Designing a nanobody against fungal arginine--tRNA ligase

How can a binder cover exposed hydrocarbon while also satisfying the polar groups around it? This largely helical site on a fungal arginine--tRNA ligase poses that problem, setting leucines, isoleucines and valines beside serines and charged side chains.

Target sequence: METMTSFEGDTGPYLQYAHARLCSITRRAQLTSEEISNADLSLLTEPHALDLIRVISQYPDVVQNTLKTLEPATVLTYLFKMTHTLSSSYDHLRIMGSEKELMTARMALYDAARVVLNNGMRLLGLSPVERM

Starting nanobody: QGQLVESGGGLVQPGGSLRLSCADAGDFFFRTLDAWYRQAPGKERELVARIWWHTFEIYADFVKGRFTISRDNAKSTLYLQMNSLKPEDTAMYYCARAIANTWTTTYWGQGTRVTVSA

Predicted starting complex, target first:
């Protein structure tokens, strides 16, 4: 029996849902790691893509600052910002029905978001789930 | 190894230019998030520029178009072209690499010193 635990109110379930959704998108795309690694990121010109690129690229500095200040709330605040940006992108950065090269580029971006979310959740002491 | 090695620092007059290089001494792992940081005496280390893969460049506000980050993937070399240098740019400059597995900075160079003075 799995015990549900609320971490800082509803933060745990929200982050877990976002993580599981990214894992689901990854499974449906059926792209290999090699294909994602070779994506042409220059195809990502849409405002929602650029917003997500920008917020994901901040993660290394967020971690560095958190280690310096020892304030885990910094990572949590960042993850909420990143996942809100991510949620806003789904209707605009569609995977299903897109041209292969654009789909692959969008998946490379979502894969980066998934890695950041996974790593950040583990820093907060959560165990990210792949399905909900 | 995986250690990053910076070069190209030195003494330059205000208004001058320098090009910093960062070589990967070990096997290069593709699809990195590479960056230049700097640390002036008595100050905290701060981001100068970051490049995701080969296409998306992010600059700190103080750069104001004076610096350009670039990457030559064939040579596994990261560059920082610095133009219109000011005394305030005097610092130790470090390259850094965040790897795809964690998106955390895993590799740091030893640094190269840039001094801007008359």
């Amino acid at each position: 029996m799995e015990t549900m635990t609320s971490f800082e109110g509803d933060t745990g379930p929200y982050l877990q849902y976002a993580h599981a959704r990214l894992c689901s998108i990854t499974r449906r795309a059926q792209l290999t790691s090699e294909e994602i690694s070779n994506a042409d990121l220059s195809l990502l010109t849409e405002p929602h893509a650029l917003d997500l690129i920008r917020v994901i690229s901040q993660y290394p500095d967020v971690v560095q600052n958190t280690l310096k200040t020892l304030e885990p709330a910094t990572v949590l605040t960042y993850l909420f910002k990143m996942t809100h940006t991510l949620s806003s992108s789904y209707d605009h950065l569609r995977i299903m029905g897109s041209e292969k090269e654009l789909m692959t580029a969008r998946m490379a971006l979502y894969d980066a978001a998934r890695v950041v979310l996974n790593n950040g959740m583990r820093l907060l002491g959560l165990s990210p789930v792949e399905r909900m | 190894q995986g250690q990053l090695v910076e070069s190209g620092g030195g003494l330059v007059q205000p208004g001058g230019s320098l090009r910093l290089s960062c070589a990967d001494a070990g096997d290069f792992f593709f699809r990195t998030l590479d960056a230049w940081y700097r640390q002036a005496p008595g100050k905290e280390r701060e981001l100068v520029a970051r490049i995701w893969w080969h296409t998306f460049e992010i600059y700190a506000d103080f750069v104001k178009g004076r610096f350009t980050i670039s990457r030559d993937n064939a040579k596994s070399t990261l560059y920082l072209q610095m133009n219109s240098l000011k005394p305030e740019d005097t610092a130790m400059y470090y390259c850094a690499r965040a790897i795809a597995n964690t998106w955390t900075t895993t590799y740091w160079g030893q640094g190269t010193r840039v001094t801007v003075s008359a």

All structures and outcomes here come from computation, so they are plausible but untested by experiment. Each round makes one substitution in the template, meaning the best design so far.

Round 1. Binder F30, in the CDR1 loop, rests against target S37. What follows from F to T at position 30?

Result: The variant comes out far ahead in the prediction and becomes the template. T30 has no lasting contact with the target, so contacts do not explain the gain. Perhaps a small polar residue suits the loop better than a bulky ring beside serine.

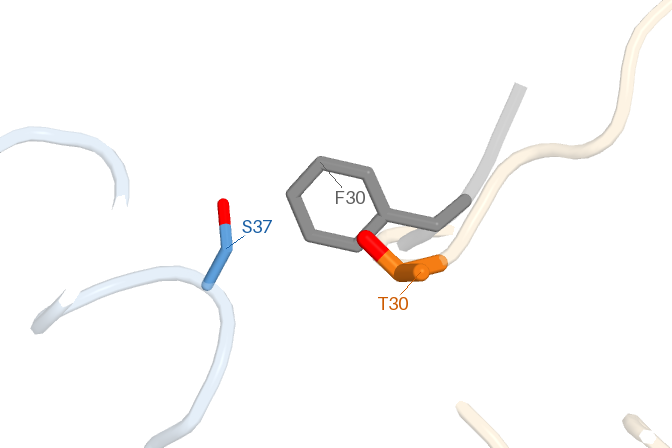
F to T at position 30 near target S37, with the old side chain gray, the new one orange and the target blue. Each close-up shows one of several predicted models, with close polar atoms joined by dashes; some don't hold up in repeat predictions, and the text doesn't count them.

Round 2. In CDR2, binder F56 lies against target L41, L44, L50 and I53. How does F to I at position 56 fare?

Result: It is inferior by the score, and F56 stays. Isoleucine reaches target L41 and I53 but misses L44 and L50, suggesting that this hydrophobic patch takes a broad ring to cover.

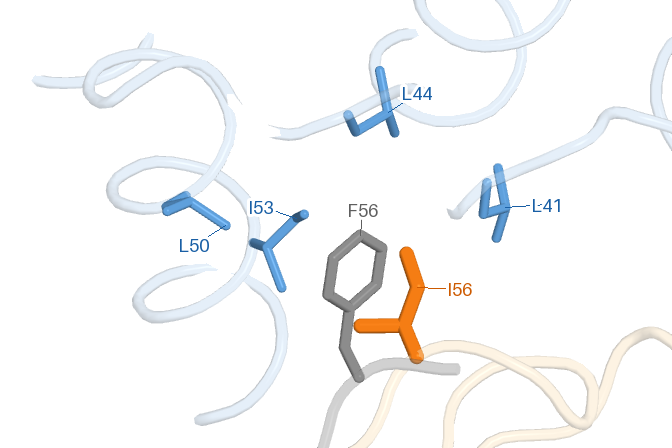
F to I at position 56, with target L41, L44, L50 and I53.

Round 3. Binder R50, in CDR2, forms a salt bridge with target D61, hydrogen-bonds to the S57 backbone and leans on S57 and P60. What does R to Q at position 50 do?

Result: The modelled interface deteriorates sharply, so R50 is kept. Glutamine retains only the backbone bond. Binder W52 gains a hydrogen bond to target S57, while binder T104 leaves target Y59. The likely cost is losing the charge and reach that pair arginine with aspartate.

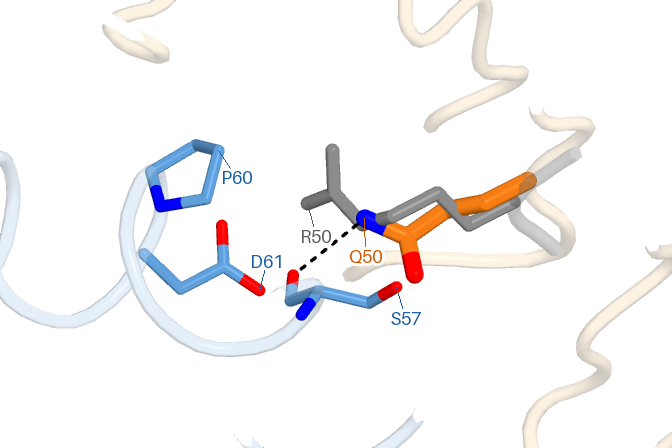
R to Q at position 50, with target S57, P60 and D61.

Round 4. Binder W52, in CDR2, touches target I53, I56, L109 and A112. What is the effect of W to F at position 52?

Result: This design is superior by the score and becomes the template, carrying T30 and F52. Phenylalanine settles against target L41 and I53, and binder R31 gains a hydrogen bond to target S37. Although it touches less, the smaller ring may let the neighbouring loop seat better.

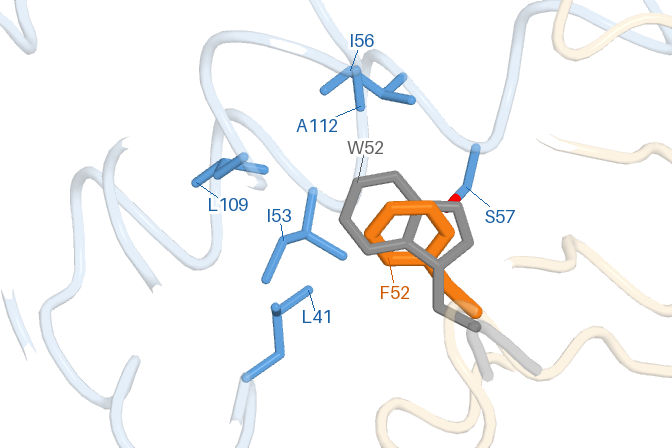
W to F at position 52, with target L41, I53, I56, L109 and A112.

Round 5. Binder A98, in CDR3, just grazes target P60. What happens with A to L at position 98?

Result: The prediction puts it far behind, and A98 remains. No reliable binding arrangement emerges, so there are no contacts to interpret. There may be too little room for leucine.

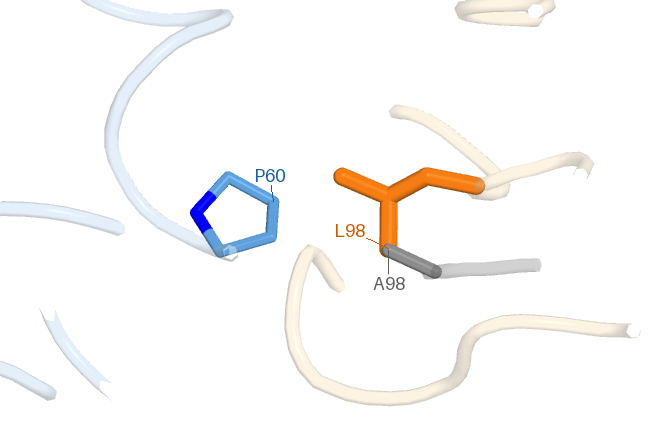
A to L at position 98, with target P60.

Round 6. Binder L33, in CDR1, sits against target S57 and P60. How does L to V at position 33 compare?

Result: Valine is greatly inferior by the score and is dropped. It holds no steady contact, and binder T55, T102 and T104 lose target S42, N119 and Y59 respectively, though binder W103 gains target I56. Valine is probably too short to support the same seating.

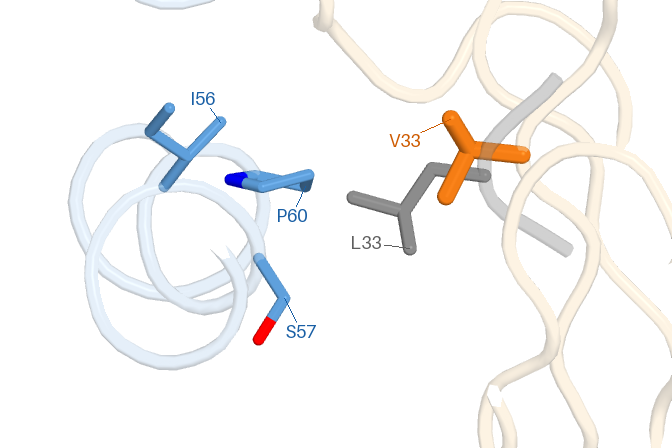
L to V at position 33, with target I56, S57 and P60.

Round 7. Binder F52 meets target L41 and I53. Where does F to M at position 52 leave the design?

Result: It lands far behind in the prediction, and F52 stays. Methionine touches target I56 instead. Binder R31 moves its hydrogen bond to the target S37 backbone and reaches L41, binder W53 gains target L109, and binder T55 and T102 lose their contacts. A flexible chain seems unable to position the loops as the ring does.

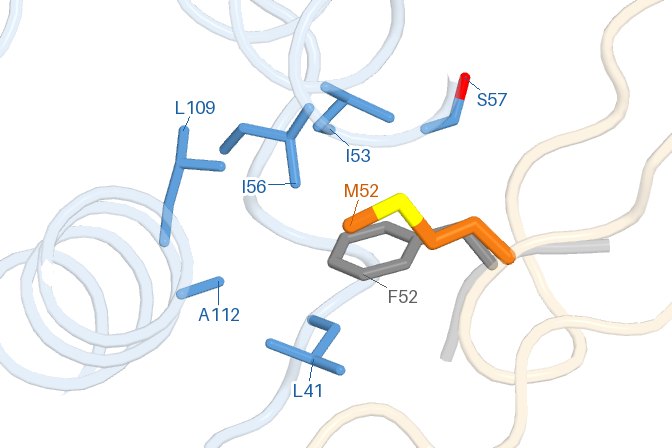
F to M at position 52, with target L41, I53 and I56 among the residues drawn.

Round 8. Binder F56 still spans target L41, L44, L50 and I53. What comes of F to L at position 56?

Result: The modelled interface deteriorates greatly, leaving the template unchanged. Leucine keeps only target I53, and binder T55 loses target S42. Like isoleucine, it appears to lack the breadth for this patch.

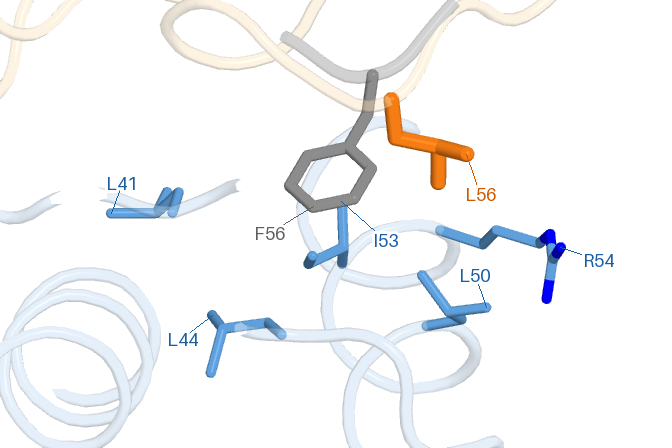
F to L at position 56, with target L41, L44, L50, I53 and R54.

Round 9. The ring of binder F52 adjoins target L41 and I53. What does F to T at position 52 bring?

Result: By the score it is far inferior, and it is set aside. The binder cannot be placed with confidence. Threonine is plausibly too small and polar for these hydrocarbon neighbours.

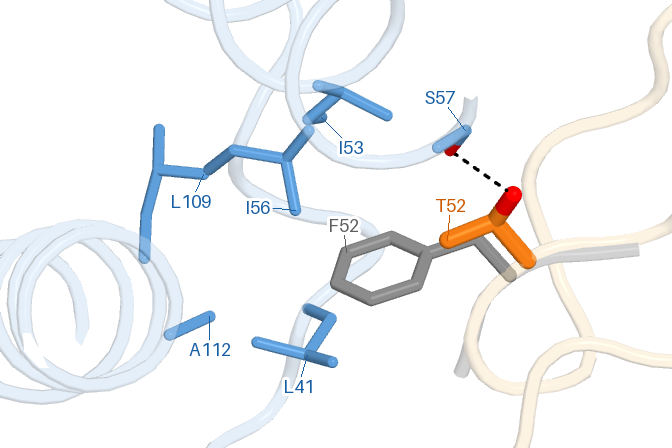
F to T at position 52, with target L41, I53, I56, L109 and A112.

Round 10. Binder F52 offers target L41 and I53 a nonpolar ring. How does the design respond to F to Y at position 52?

Result: It falls far behind in the prediction, so F52 is retained. Tyrosine only brushes target I53 and A112. Binder R31 loses target S37, and binder Y37 loses its packing against target D61. The added hydroxyl may be hard to bury here, displacing the ring.

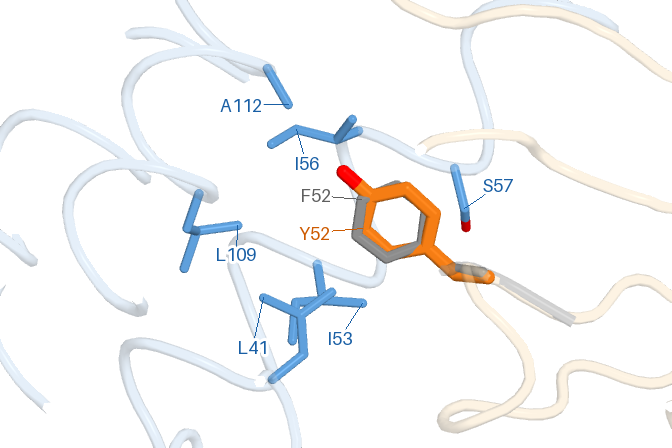
F to Y at position 52, with target L41, I53 and A112 among the residues drawn.

Round 11. Binder T55, in CDR2, touches target S42. What follows from T to E at position 55?

Result: A large deterioration of the modelled interface leaves T55 in place. Glutamate still touches target S42, while binder T102 loses target N119. The contacts explain little, though repulsion from nearby target D40 is possible.

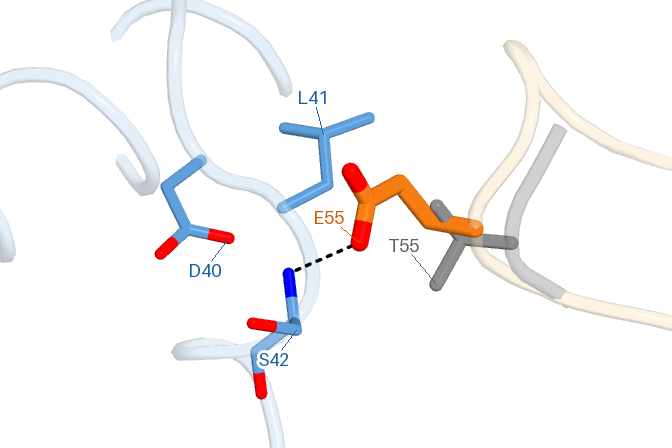
T to E at position 55, with target D40, L41 and S42.

Round 12. Binder R31, in CDR1, lies against target S37 and hydrogen-bonds to it. How does R to Y at position 31 fare?

Result: The variant comes out far behind in the prediction and is not kept. Its placement on the target is uncertain. A stiff ring probably cannot reproduce the flexible reach of arginine.

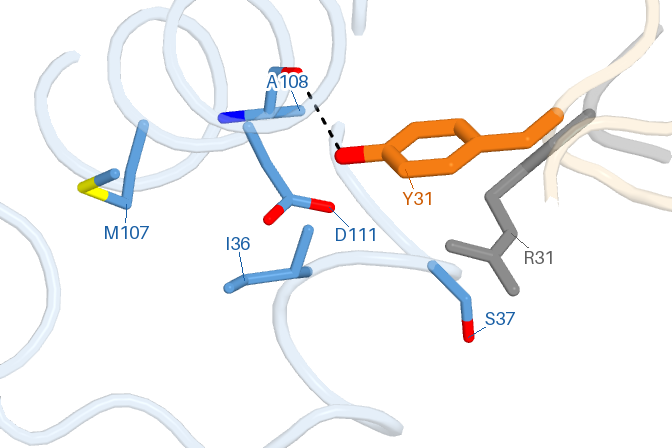
R to Y at position 31, with target I36, S37, M107, A108 and D111.

Round 13. Binder T105, in CDR3, makes only glancing contact with target P60 and Q64. What does T to R at position 105 do?

Result: Arginine proves far inferior by the score, and T105 stays. It finds no stable partner. Binder W103 gains target I56 and Y59, but binder R31 loses target S37 and binder Y37 no longer presses against target D61. The long, charged side chain may shift the whole binder.

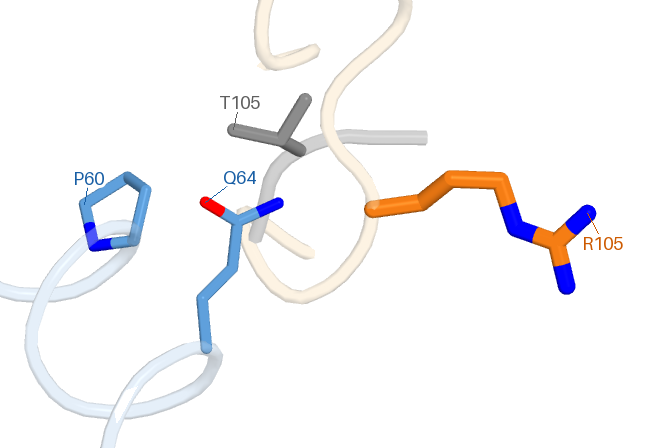
T to R at position 105, with target P60 and Q64.

Round 14. Binder T55 rests on target S42. What is the effect of T to F at position 55?

Result: The design comes out behind in the prediction, and the template holds. Phenylalanine also touches target S42, so the contacts offer no explanation. Taken with glutamate, this suggests that a compact side chain suits the position.

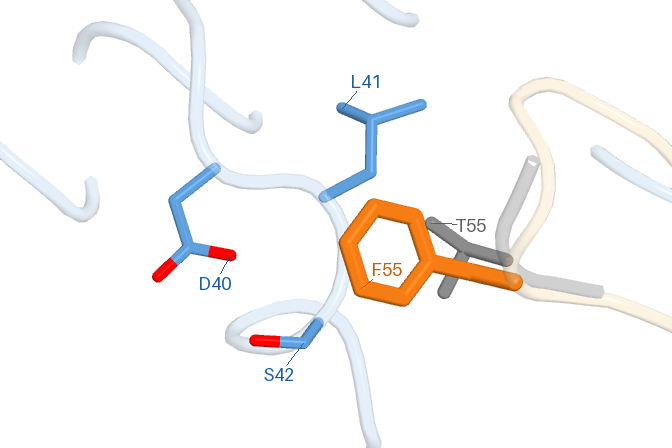
T to F at position 55, with target D40, L41 and S42.

Round 15. Binder W103, in CDR3, covers target A112, V115 and V116. What happens with W to S at position 103?

Result: The modelled interface deteriorates severely, and W103 is kept. Serine makes no lasting contact. Binder A98 gains packing against target P60, but binder Y37, R50 and T102 lose theirs against target D61, P60 and N119 respectively. Tryptophan likely anchors the loop on this nonpolar helix face.

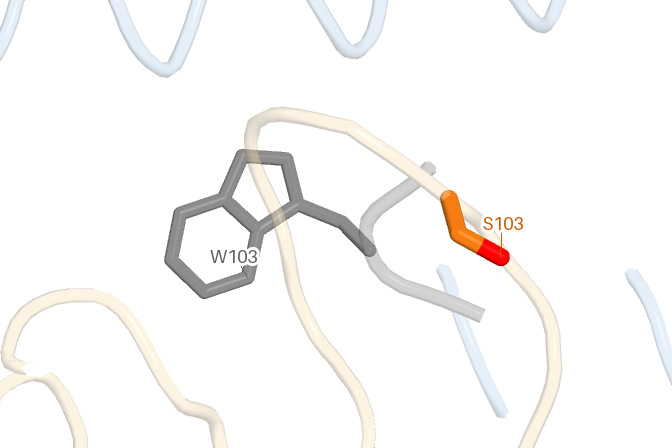
W to S at position 103, with the old binder laid onto the new pose and no target residue close enough to draw.

The best design combines F to T at position 30 with W to F at position 52. It comes out far ahead of the start in the prediction, with a confidently modelled interface.

Final nanobody: QGQLVESGGGLVQPGGSLRLSCADAGDFFTRTLDAWYRQAPGKERELVARIFWHTFEIYADFVKGRFTISRDNAKSTLYLQMNSLKPEDTAMYYCARAIANTWTTTYWGQGTRVTVSA

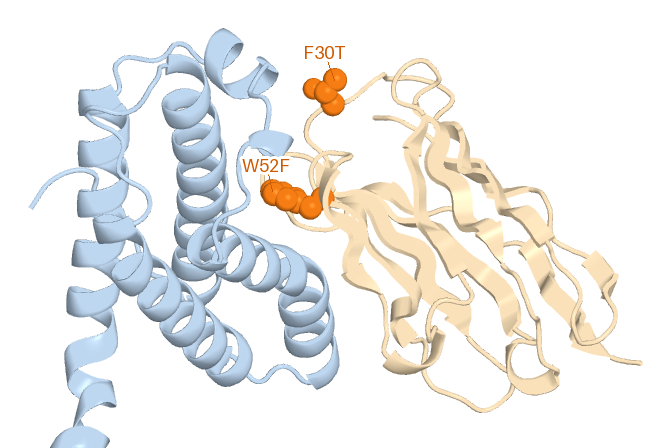
The final complex, with the target pale blue, the binder pale orange and the substituted side chains as orange spheres.

What does this target want from a binder? The predictions favor aromatic side chains on its hydrophobic patches: binder F52 on target L41 and I53, binder F56 across target L41, L44, L50 and I53, and binder W103 on target A112, V115 and V116. Fit seems to matter more than size at position 52, where phenylalanine outranks tryptophan, tyrosine, methionine and threonine.

They also favor long, positively charged side chains, binder R50 and R31, facing target D61 and S37, and the reach of binder L33 toward target S57 and P60. Binder framework residues Y37 and E44 pair with target D61 and K68 in the model, though neither is varied.

At binder positions 30, 55, 98 and 105, the predictions favor small residues, threonine or, at 98, alanine. They weigh against adding bulk or charge there, shortening L33, neutralizing R50, or giving up the rings at 52, 56 and 103.